A minibinder against Synechococcus ureidoglycolate hydrolase

The target is ureidoglycolate hydrolase from an unclassified Synechococcus.

Target sequence: MAAAVAAPLALQRCEIGCAAGAMTTPLTLHPVALDSPGLAACCSAIAATADSTPFGPADARLELSAGTPRFYVMELQQRSAAAVEKITQHRQVTQCLASADGKPFWIALASPLEDGATIAAARVQLVRVNPGEAIALHRCTWHAGPYFLEPTARFFNLELSDTNITDHHTRPLDRPLRLELR

Starting binder: MRKIELDENDIEMAMKVADFLERAVEIAEENAGDPARRKRELKKLSRQFQRENADSLNDLKIGLRRLEAYNEQVGAPLTPEQKRTVELLLALR

Here is the predicted structure of the unmutated complex.
Amino acid sequence: MAAAVAAPLALQRCEIGCAAGAMTTPLTLHPVALDSPGLAACCSAIAATADSTPFGPADARLELSAGTPRFYVMELQQRSAAAVEKITQHRQVTQCLASADGKPFWIALASPLEDGATIAAARVQLVRVNPGEAIALHRCTWHAGPYFLEPTARFFNLELSDTNITDHHTRPLDRPLRLELR
Amino acid sequence: MRKIELDENDIEMAMKVADFLERAVEIAEENAGDPARRKRELKKLSRQFQRENADSLNDLKIGLRRLEAYNEQVGAPLTPEQKRTVELLLALR
């Protein structure tokens, strides 16, 4: 069994984790609206429009051609927003998320241009996504979430069939985040 | 298929799984003569693991799928026994 899973040295992680955690207080993030101009590097807002509105510059541009698109309902358990320590990117897809429960949700985002072994917490923004909206995460956007207030939540999730297998890249933040879910 | 490159998060997940499996083997050996007790103690271990990893359980399940696919990629696919163990971990709530 151990041979099927990488068998790294557990002792080293325990020593590092204990010391580092005791010295760092979280950076608190307050949400911005999905249509905030400061989010342009990270995401596109998808909001209601008239059925007659033609495709144009206001539409999110979706990069889906690197694999088989997968559109499904993702169910998640609530997770703590008190000390977020890791952040993830997908490099091959524009992932879209929207509440399937008619509830708001929050995502912490950092620009695709961030590319260190550790991602700077000071470069992270928190965004609120309201019911009836979707967020399109640009390729390589760092994100943590979705976060939500209910014990469980469901999301319409558009990505590729292999996003969580071959295209799931996670790095630590240099400081924990506390996310205010307002 | 795209190449899977394990990151530091994957190694952390692998360490958690290895610790769980090592403890599960110990319980199986300690209770070799008592199948009912063995089952109870393994359930107890699973609940403890679930409590200790509650905030990362979804990420753990994603990590297990990635590690499984990585083993396929490097020509070391899981044995039937290893697959049963992975399915046990994936069934945690």
């Amino acid at each position: 069994m151990a041979a099927a899973v990488a068998a790294p040295l557990a002792l080293q992680r325990c020593e590092i984790g204990c010391a580092a955690g005791a010295m760092t207080t979280p950076l608190t993030l307050h949400p911005v609206a999905l249509d905030s101009p400061g989010l342009a590097a990270c995401c596109s807002a998808i909001a209601a429009t008239a059925d007659s509105t033609p495709f144009g510059p206001a539409d999110a541009r979706l990069e889906l051609s690197a694999g088989t698109p997968r559109f499904y309902v993702m169910e998640l358990q609530q997770r703590s927003a008190a000390a977020v320590e890791k952040i993830t990117q997908h490099r091959q897809v524009t992932q879209c998320l929207a509440s399937a429960d008619g509830k708001p949700f929050w995502i912490a985002l950092a620009s695709p241009l961030e590319d260190g072994a550790t991602i700077a917490a000071a470069r992270v923004q928190l965004v609120r996504v309201n019911p009836g909206e979707a967020i399109a995460l640009h390729r390589c956007t760092w994100h943590a979430g979705p976060y939500f207030l209910e014990p469980t939540a469901r999301f319409f999730n558009l990505e590729l069939s292999d996003t969580n297998i071959t295209d799931h890249h996670t790095r630590p933040l240099d400081r924990p985040l506390r996310l205010e879910l307002r | 298929m795209r190449k899977i490159e394990l990151d530091e998060n994957d190694i952390e997940m692998a360490m958690k799984v290895a610790d769980f499996l090592e403890r599960a083997v110990e319980i199986a050996e300690e209770n070799a003569g008592d199948p009912a007790r063995r089952k109870r103690e393994l359930k107890k271990l699973s609940r403890q693991f679930q409590r200790e990893n509650a905030d990362s359980l979804n990420d753990l399940k994603i990590g297990l799928r990635r590690l499984e696919a990585y083993n396929e990629q490097v020509g070391a696919p899981l044995t039937p026994e290893q697959k049963r163990t992975v399915e046990l971990l994936l069934a945690l709530r």

Every structure and every effect on binding described here is computed, not measured.

Mutant 1. With R2H, M15W and Q82Y installed, the binder is predicted to be far inferior to the starting design. Its R2, in the N-terminal loop, lies against target Q92 and T166, M15 in helix 1 rests on target A10 and R13, and Q82 in helix 4 grazes target M1. The mutant cannot be placed reliably, so we have no new contacts to inspect. The rings may fit poorly where flexible chains sat, but I cannot single one out.

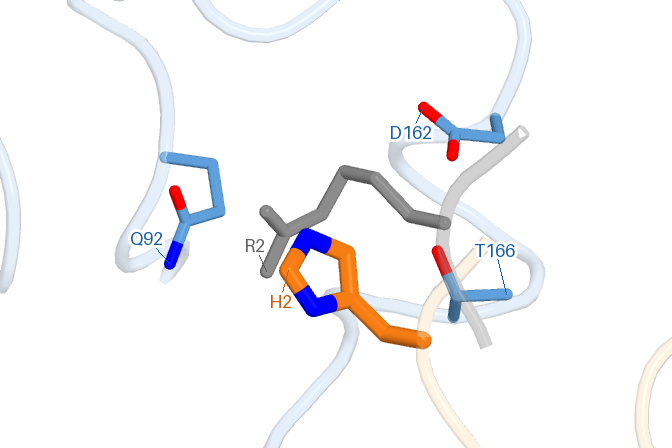
R2H beside target Q92, D162 and T166, with the old side chain gray, the new one orange and target residues blue. Each close-up shows one of several predicted models, with close polar atoms joined by dashes; the discussion ignores those that don't recur across predictions.

Mutant 2. The interaction made by the V17I, D55G, N58L variant is predicted to lose strength against the running best, still the starting design. The binder shifts, and I17 in helix 1 reaches target L9. The loop residue D55 skims target R79 and S80, whereas G55 skims only R79. In helix 3, L58 leans on target L76 just as N58 does. Stripping polar groups from near an arginine may cost more than the added hydrophobic contact repays.

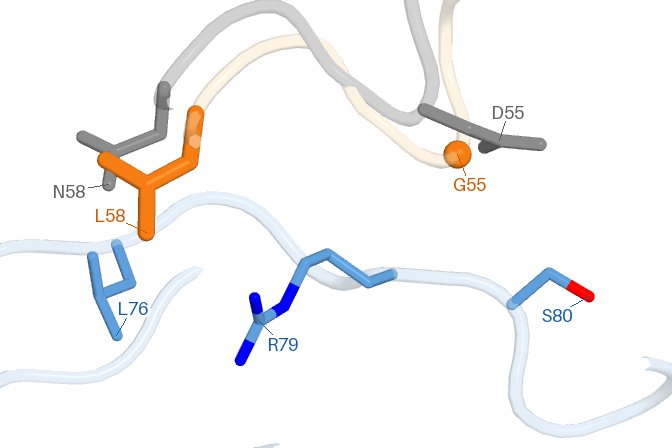
N58L and D55G with target L76, R79 and S80.

Mutant 3. The modelled interface after L67I is plausibly as stable as before. Binder L67, in helix 3, only brushes target V5, and isoleucine makes no lasting contact. This conservative change at the margin seems to matter little, and it is not kept.

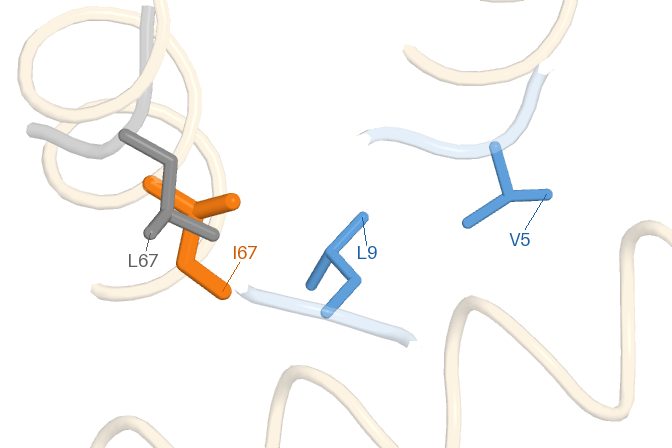
L67I with target V5 and L9.

Mutant 4. Together, D7A, E8Y and T85N render the binder much less potent in the prediction. Binder D7, just before helix 1, hydrogen-bonds to the backbone of target T170, while E8 and T85 have no regular partner. The mutant finds no trustworthy placement. I suspect the loss of the aspartate, since alanine's methyl cannot make that bond, but the other changes could contribute.

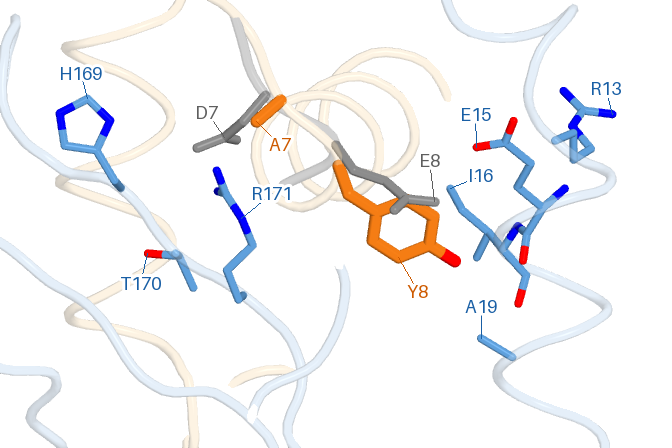
E8Y and D7A with target residues including R13, I16, T170 and R171.

Mutant 5. With R2T installed, the binder is expected to be about equivalent. The short threonine gives up the arginine's contacts with target Q92 and T166. The binder also moves, bringing its A18 against target L9 and pairing its E22 and D59 with target R13 and R79. Those salt bridges may offset the loss. The starting design remains the running best.

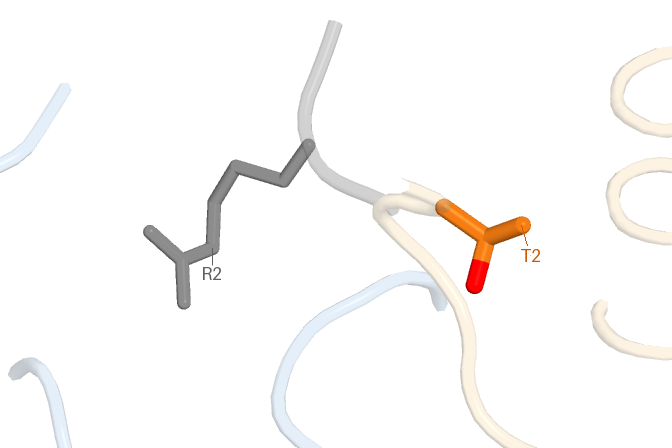
R2T, with the old binder laid onto the new pose and no target residue close enough to draw.

Mutant 6. The interaction made by the A54H variant gains predicted strength over the running best. Position 54 lies in the loop before helix 3, and neither alanine nor histidine touches the target consistently in these models. The contacts therefore do not explain the gain, though an effect on the loop's shape is conceivable. A54H is carried forward.

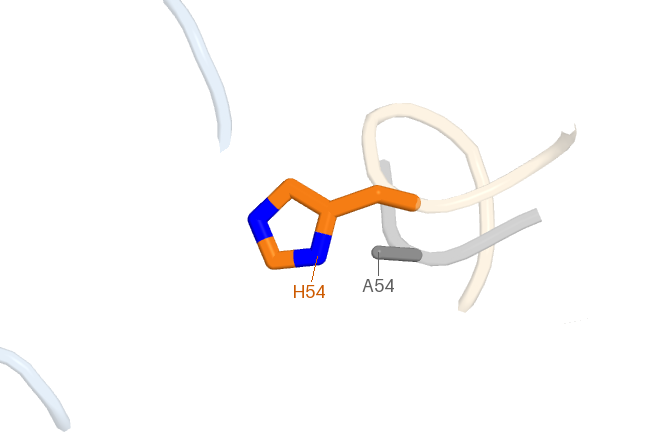
A54H, with no target residue close enough to draw.

Mutant 7. After M15V, the computed interface is plausibly about as stable as that of the running best. Binder M15 rests against target R13, while the shorter valine has no settled partner and the binder repositions. Methionine's reach appears dispensable here. The change is not adopted.

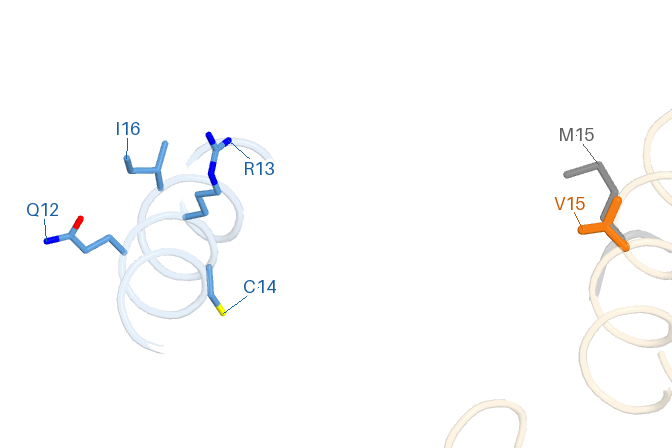
M15V with target Q12, R13, C14 and I16.

Mutant 8. I11E renders the binder less potent at binding the target, by prediction. In helix 1, I11 only grazes target R13, and the glutamate ends up against target L11, a poor partner for a charge. The binder moves, so that its D7 pairs with target R171, M1 meets I165, and the backbone of N53 bonds to K86. However, binder D7 loses its bond to target T170, and N9 loses its hold on K86 and T170. The new arrangement seems a poor trade.

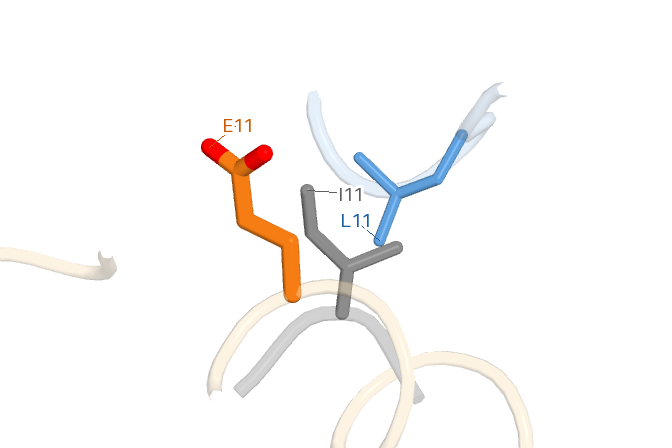
I11E with target L11, the old binder laid onto the new pose.

Mutant 9. With R2W and L78V installed, we expect a far inferior binder. In the running best, R2 bonds to the backbone of target A66, forms a salt bridge with D162 and lies along Q92 and T166. Tryptophan keeps none of this, while the loop residue 78 touches target V5 either way. The binder shifts, and its N58 lets go of the backbone of target Q77. Threonine was tolerated at position 2 in the starting design, so bulk or the accompanying L78V may matter more than the lost charge.

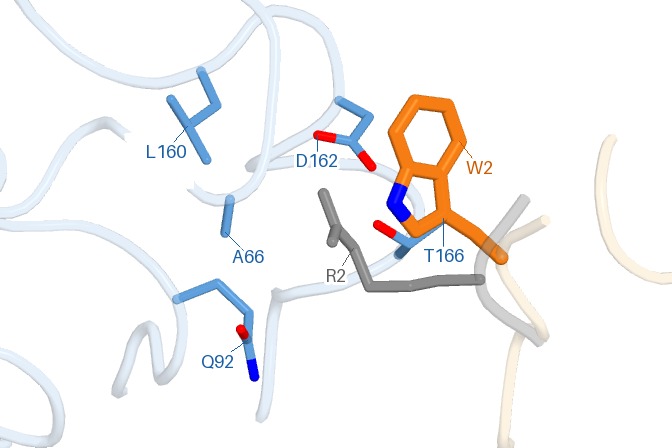
R2W with target A66, Q92, L160, D162 and T166.

Mutant 10. The interaction made by the I4L, L6F, A14Y variant loses a great deal of predicted strength. Binder I4 sits against target T166, whereas leucine only skims I165 and T166. Position 6 stays out of contact. In helix 1, Y14 gains a contact with target L9 and a hydrogen bond to its backbone, but the binder moves, separating its N58 from target Q77 and its R66 from the side of H168. The new contact may come at the expense of seating helix 3.

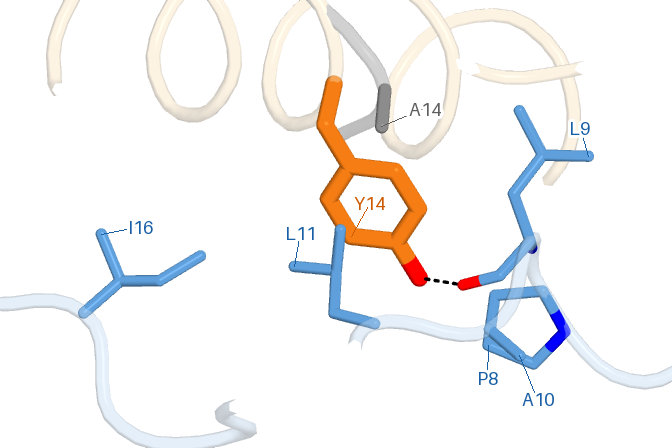
A14Y with target P8, L9, A10, L11 and I16.

Mutant 11. The interface after E12V and L78V is plausibly less stable in the model. Binder E12, in helix 1, forms a salt bridge with target K86, and valine instead meets I16. Residue 78 goes from resting on target V5 to brushing P8. In the shifted complex, binder D59 takes over K86, while N71 and Q82 reach target P8. With K86 still paired, the broken salt bridge is an incomplete explanation, and L78V may share the cost.

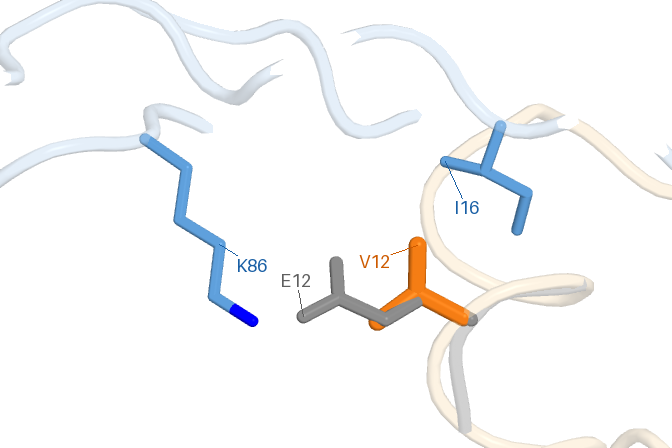
E12V with target I16 and K86.

Mutant 12. L6V, D7S and E12R render the binder less potent in the computed complex. Binder V6 picks up target L9, but S7 abandons the aspartate's contact and hydrogen bond with target T170. R12 lies against target C18 rather than pairing with K86, which would repel it. The binder moves, and its E5 and D59 form salt bridges with target R91 and K86. Removing acids from this basic region probably hurts, though the changes are not separated.

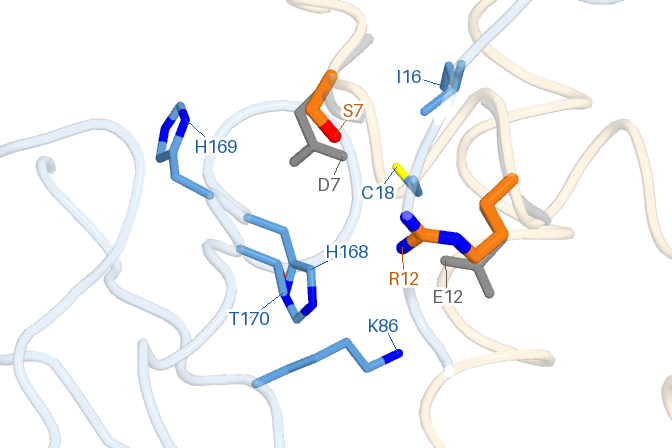
D7S and E12R with target residues including C18, K86 and T170.

Mutant 13. With N9F installed, the binder is predicted to be superior. N9, in helix 1, hydrogen-bonds to target K86 and touches T170. Phenylalanine gives up the bond but spreads across K86, T170, R171 and P172. Proline and the aliphatic stems of lysine and arginine offer a good bed for a ring, which likely explains the gain. As the binder resettles, its E8 meets target P172, and D59 replaces E12 as the partner of target K86. N9F joins the running best.

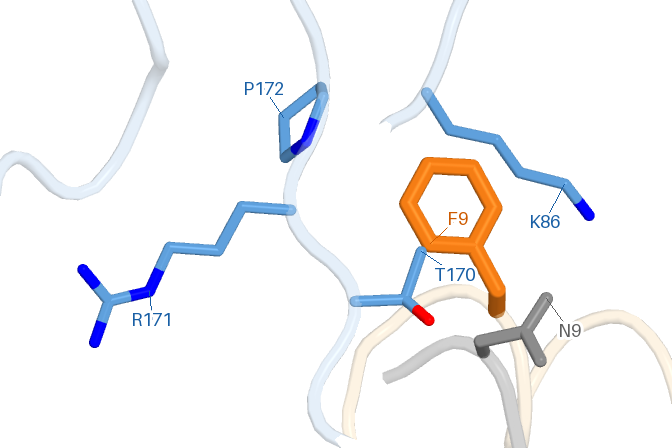
N9F with target K86, T170, R171 and P172.

Mutant 14. The interaction made by the D10E, M13E, M15A variant is computed to gain strength over the running best. All three lie in helix 1, where D10 and M13 have no regular target partner. The longer E10 reaches the backbone of target T170, and E13 forms a salt bridge with K86. A15 settles against target L11, where methionine grazed C14. The binder shifts, with its D7 moving from target T170 to R171, D55 joining K86, D59 switching from K86 to R79, and E8 leaving P172. Better matching of acids to basic residues is a reasonable reading, though no single change can claim the credit. All three are kept.

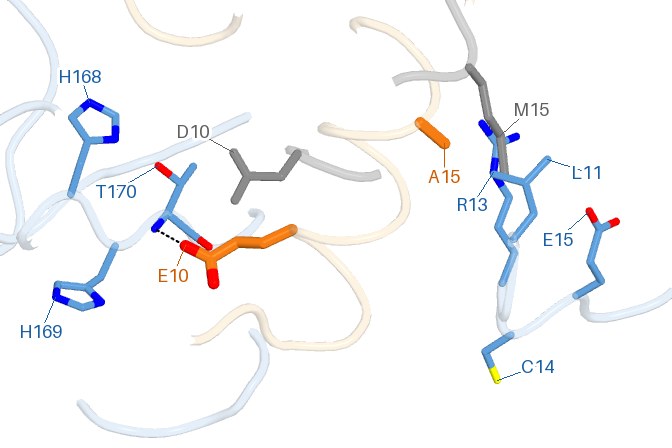
M15A and D10E with target residues including L11, C14 and T170.

Mutant 15. After D59E and R66S, the predicted interface is plausibly far less stable. Both positions are in helix 3. Binder D59 pairs with target R79, while R66 lies along target N164, I165 and H168 and bonds to the backbone of the latter two. The mutant's position on the target is too uncertain to read. Glutamate preserves the charge, whereas serine has nothing like arginine's reach, so R66S is my main suspect, though it is not tested alone.

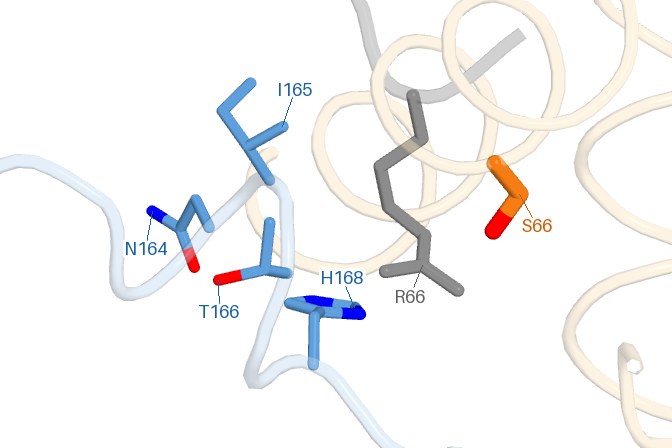
R66S with target N164, I165, T166 and H168, the mutant laid onto the earlier design's pose.

Mutant 16. R2K and N58Q render the binder more potent, according to the prediction. K2 retains the arginine's bond to the backbone of target A66, its salt bridge with D162 and its contacts with Q92 and T166. It also hydrogen-bonds to Q92 and sits against D162. Q58 stays on target L76, and its extra methylene apparently lets the amide reach R79. Binder H54 now touches target E85 too. Either change could be responsible, and both are carried forward.

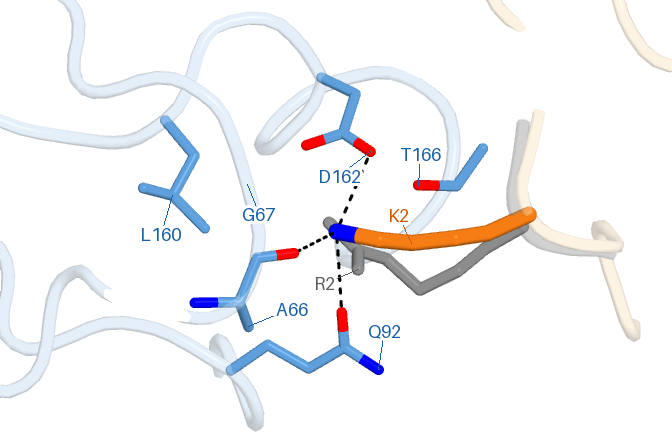
R2K with target residues including A66, Q92, D162 and T166.

Mutant 17. With I11T installed, the binder is predicted to be far inferior. Its I11 merely brushes target Q12, threonine makes no lasting contact, and the binder moves. So small a loss hardly explains the result. Since glutamate also fared badly here, the hydrophobic isoleucine may help hold helix 1 in position. The change is dropped.

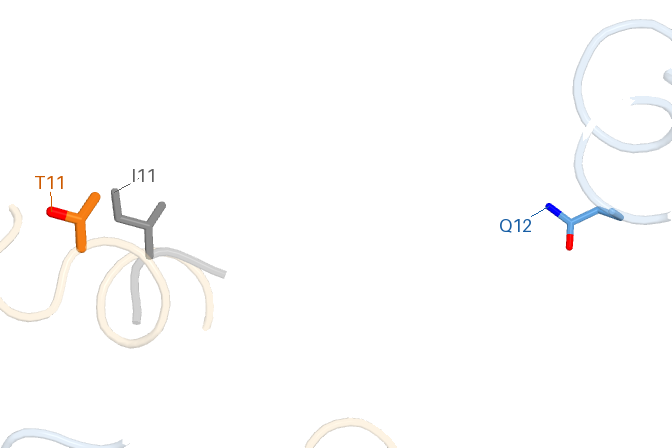
I11T with target Q12.

The best design overall is mutant 16, which carries R2K, N9F, D10E, M13E, M15A, A54H and N58Q. It is predicted to bind far better than the start, with a confidently modelled interface.

Final binder: MKKIELDEFEIEEAAKVADFLERAVEIAEENAGDPARRKRELKKLSRQFQRENHDSLQDLKIGLRRLEAYNEQVGAPLTPEQKRTVELLLALR

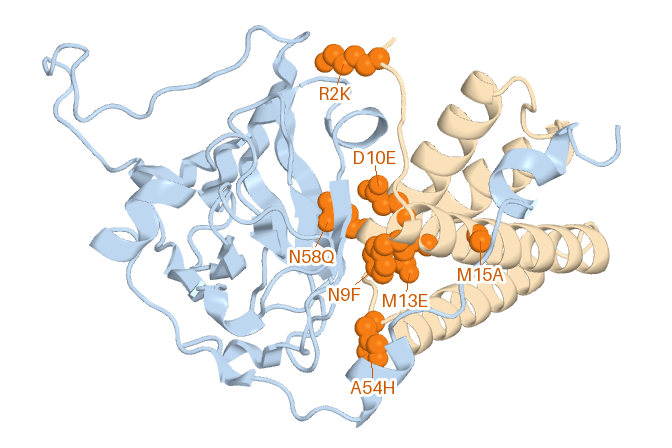
The whole final complex, with the target pale blue, the binder pale orange and side chains that differ from the start as orange spheres.

The predictions favor an aromatic ring at binder position 9, laid across target K86, T170, R171 and P172. They also favor acids facing the target's basic residues: binder D7 at R171, E13 and D55 at K86, D59 at R79, and D19 at R13. Binder E10 holds the backbone of target T170, and Q58 supplies a long polar side chain between target L76 and R79.

Along target residues 164 to 168, the models favor keeping binder I4, I62, R65 and especially R66, with its reach to the backbone. Lysine suits position 2 near target Q92 and D162, small residues suffice at 15, and histidine is preferred to alanine at 54 for unclear reasons.

The clearest thing to avoid is a polar replacement for binder I11. With less certainty, since these changes came in combinations, the predictions also disfavor rings at position 2, a short side chain at 66, loss of the acid at 7, and valine at 78.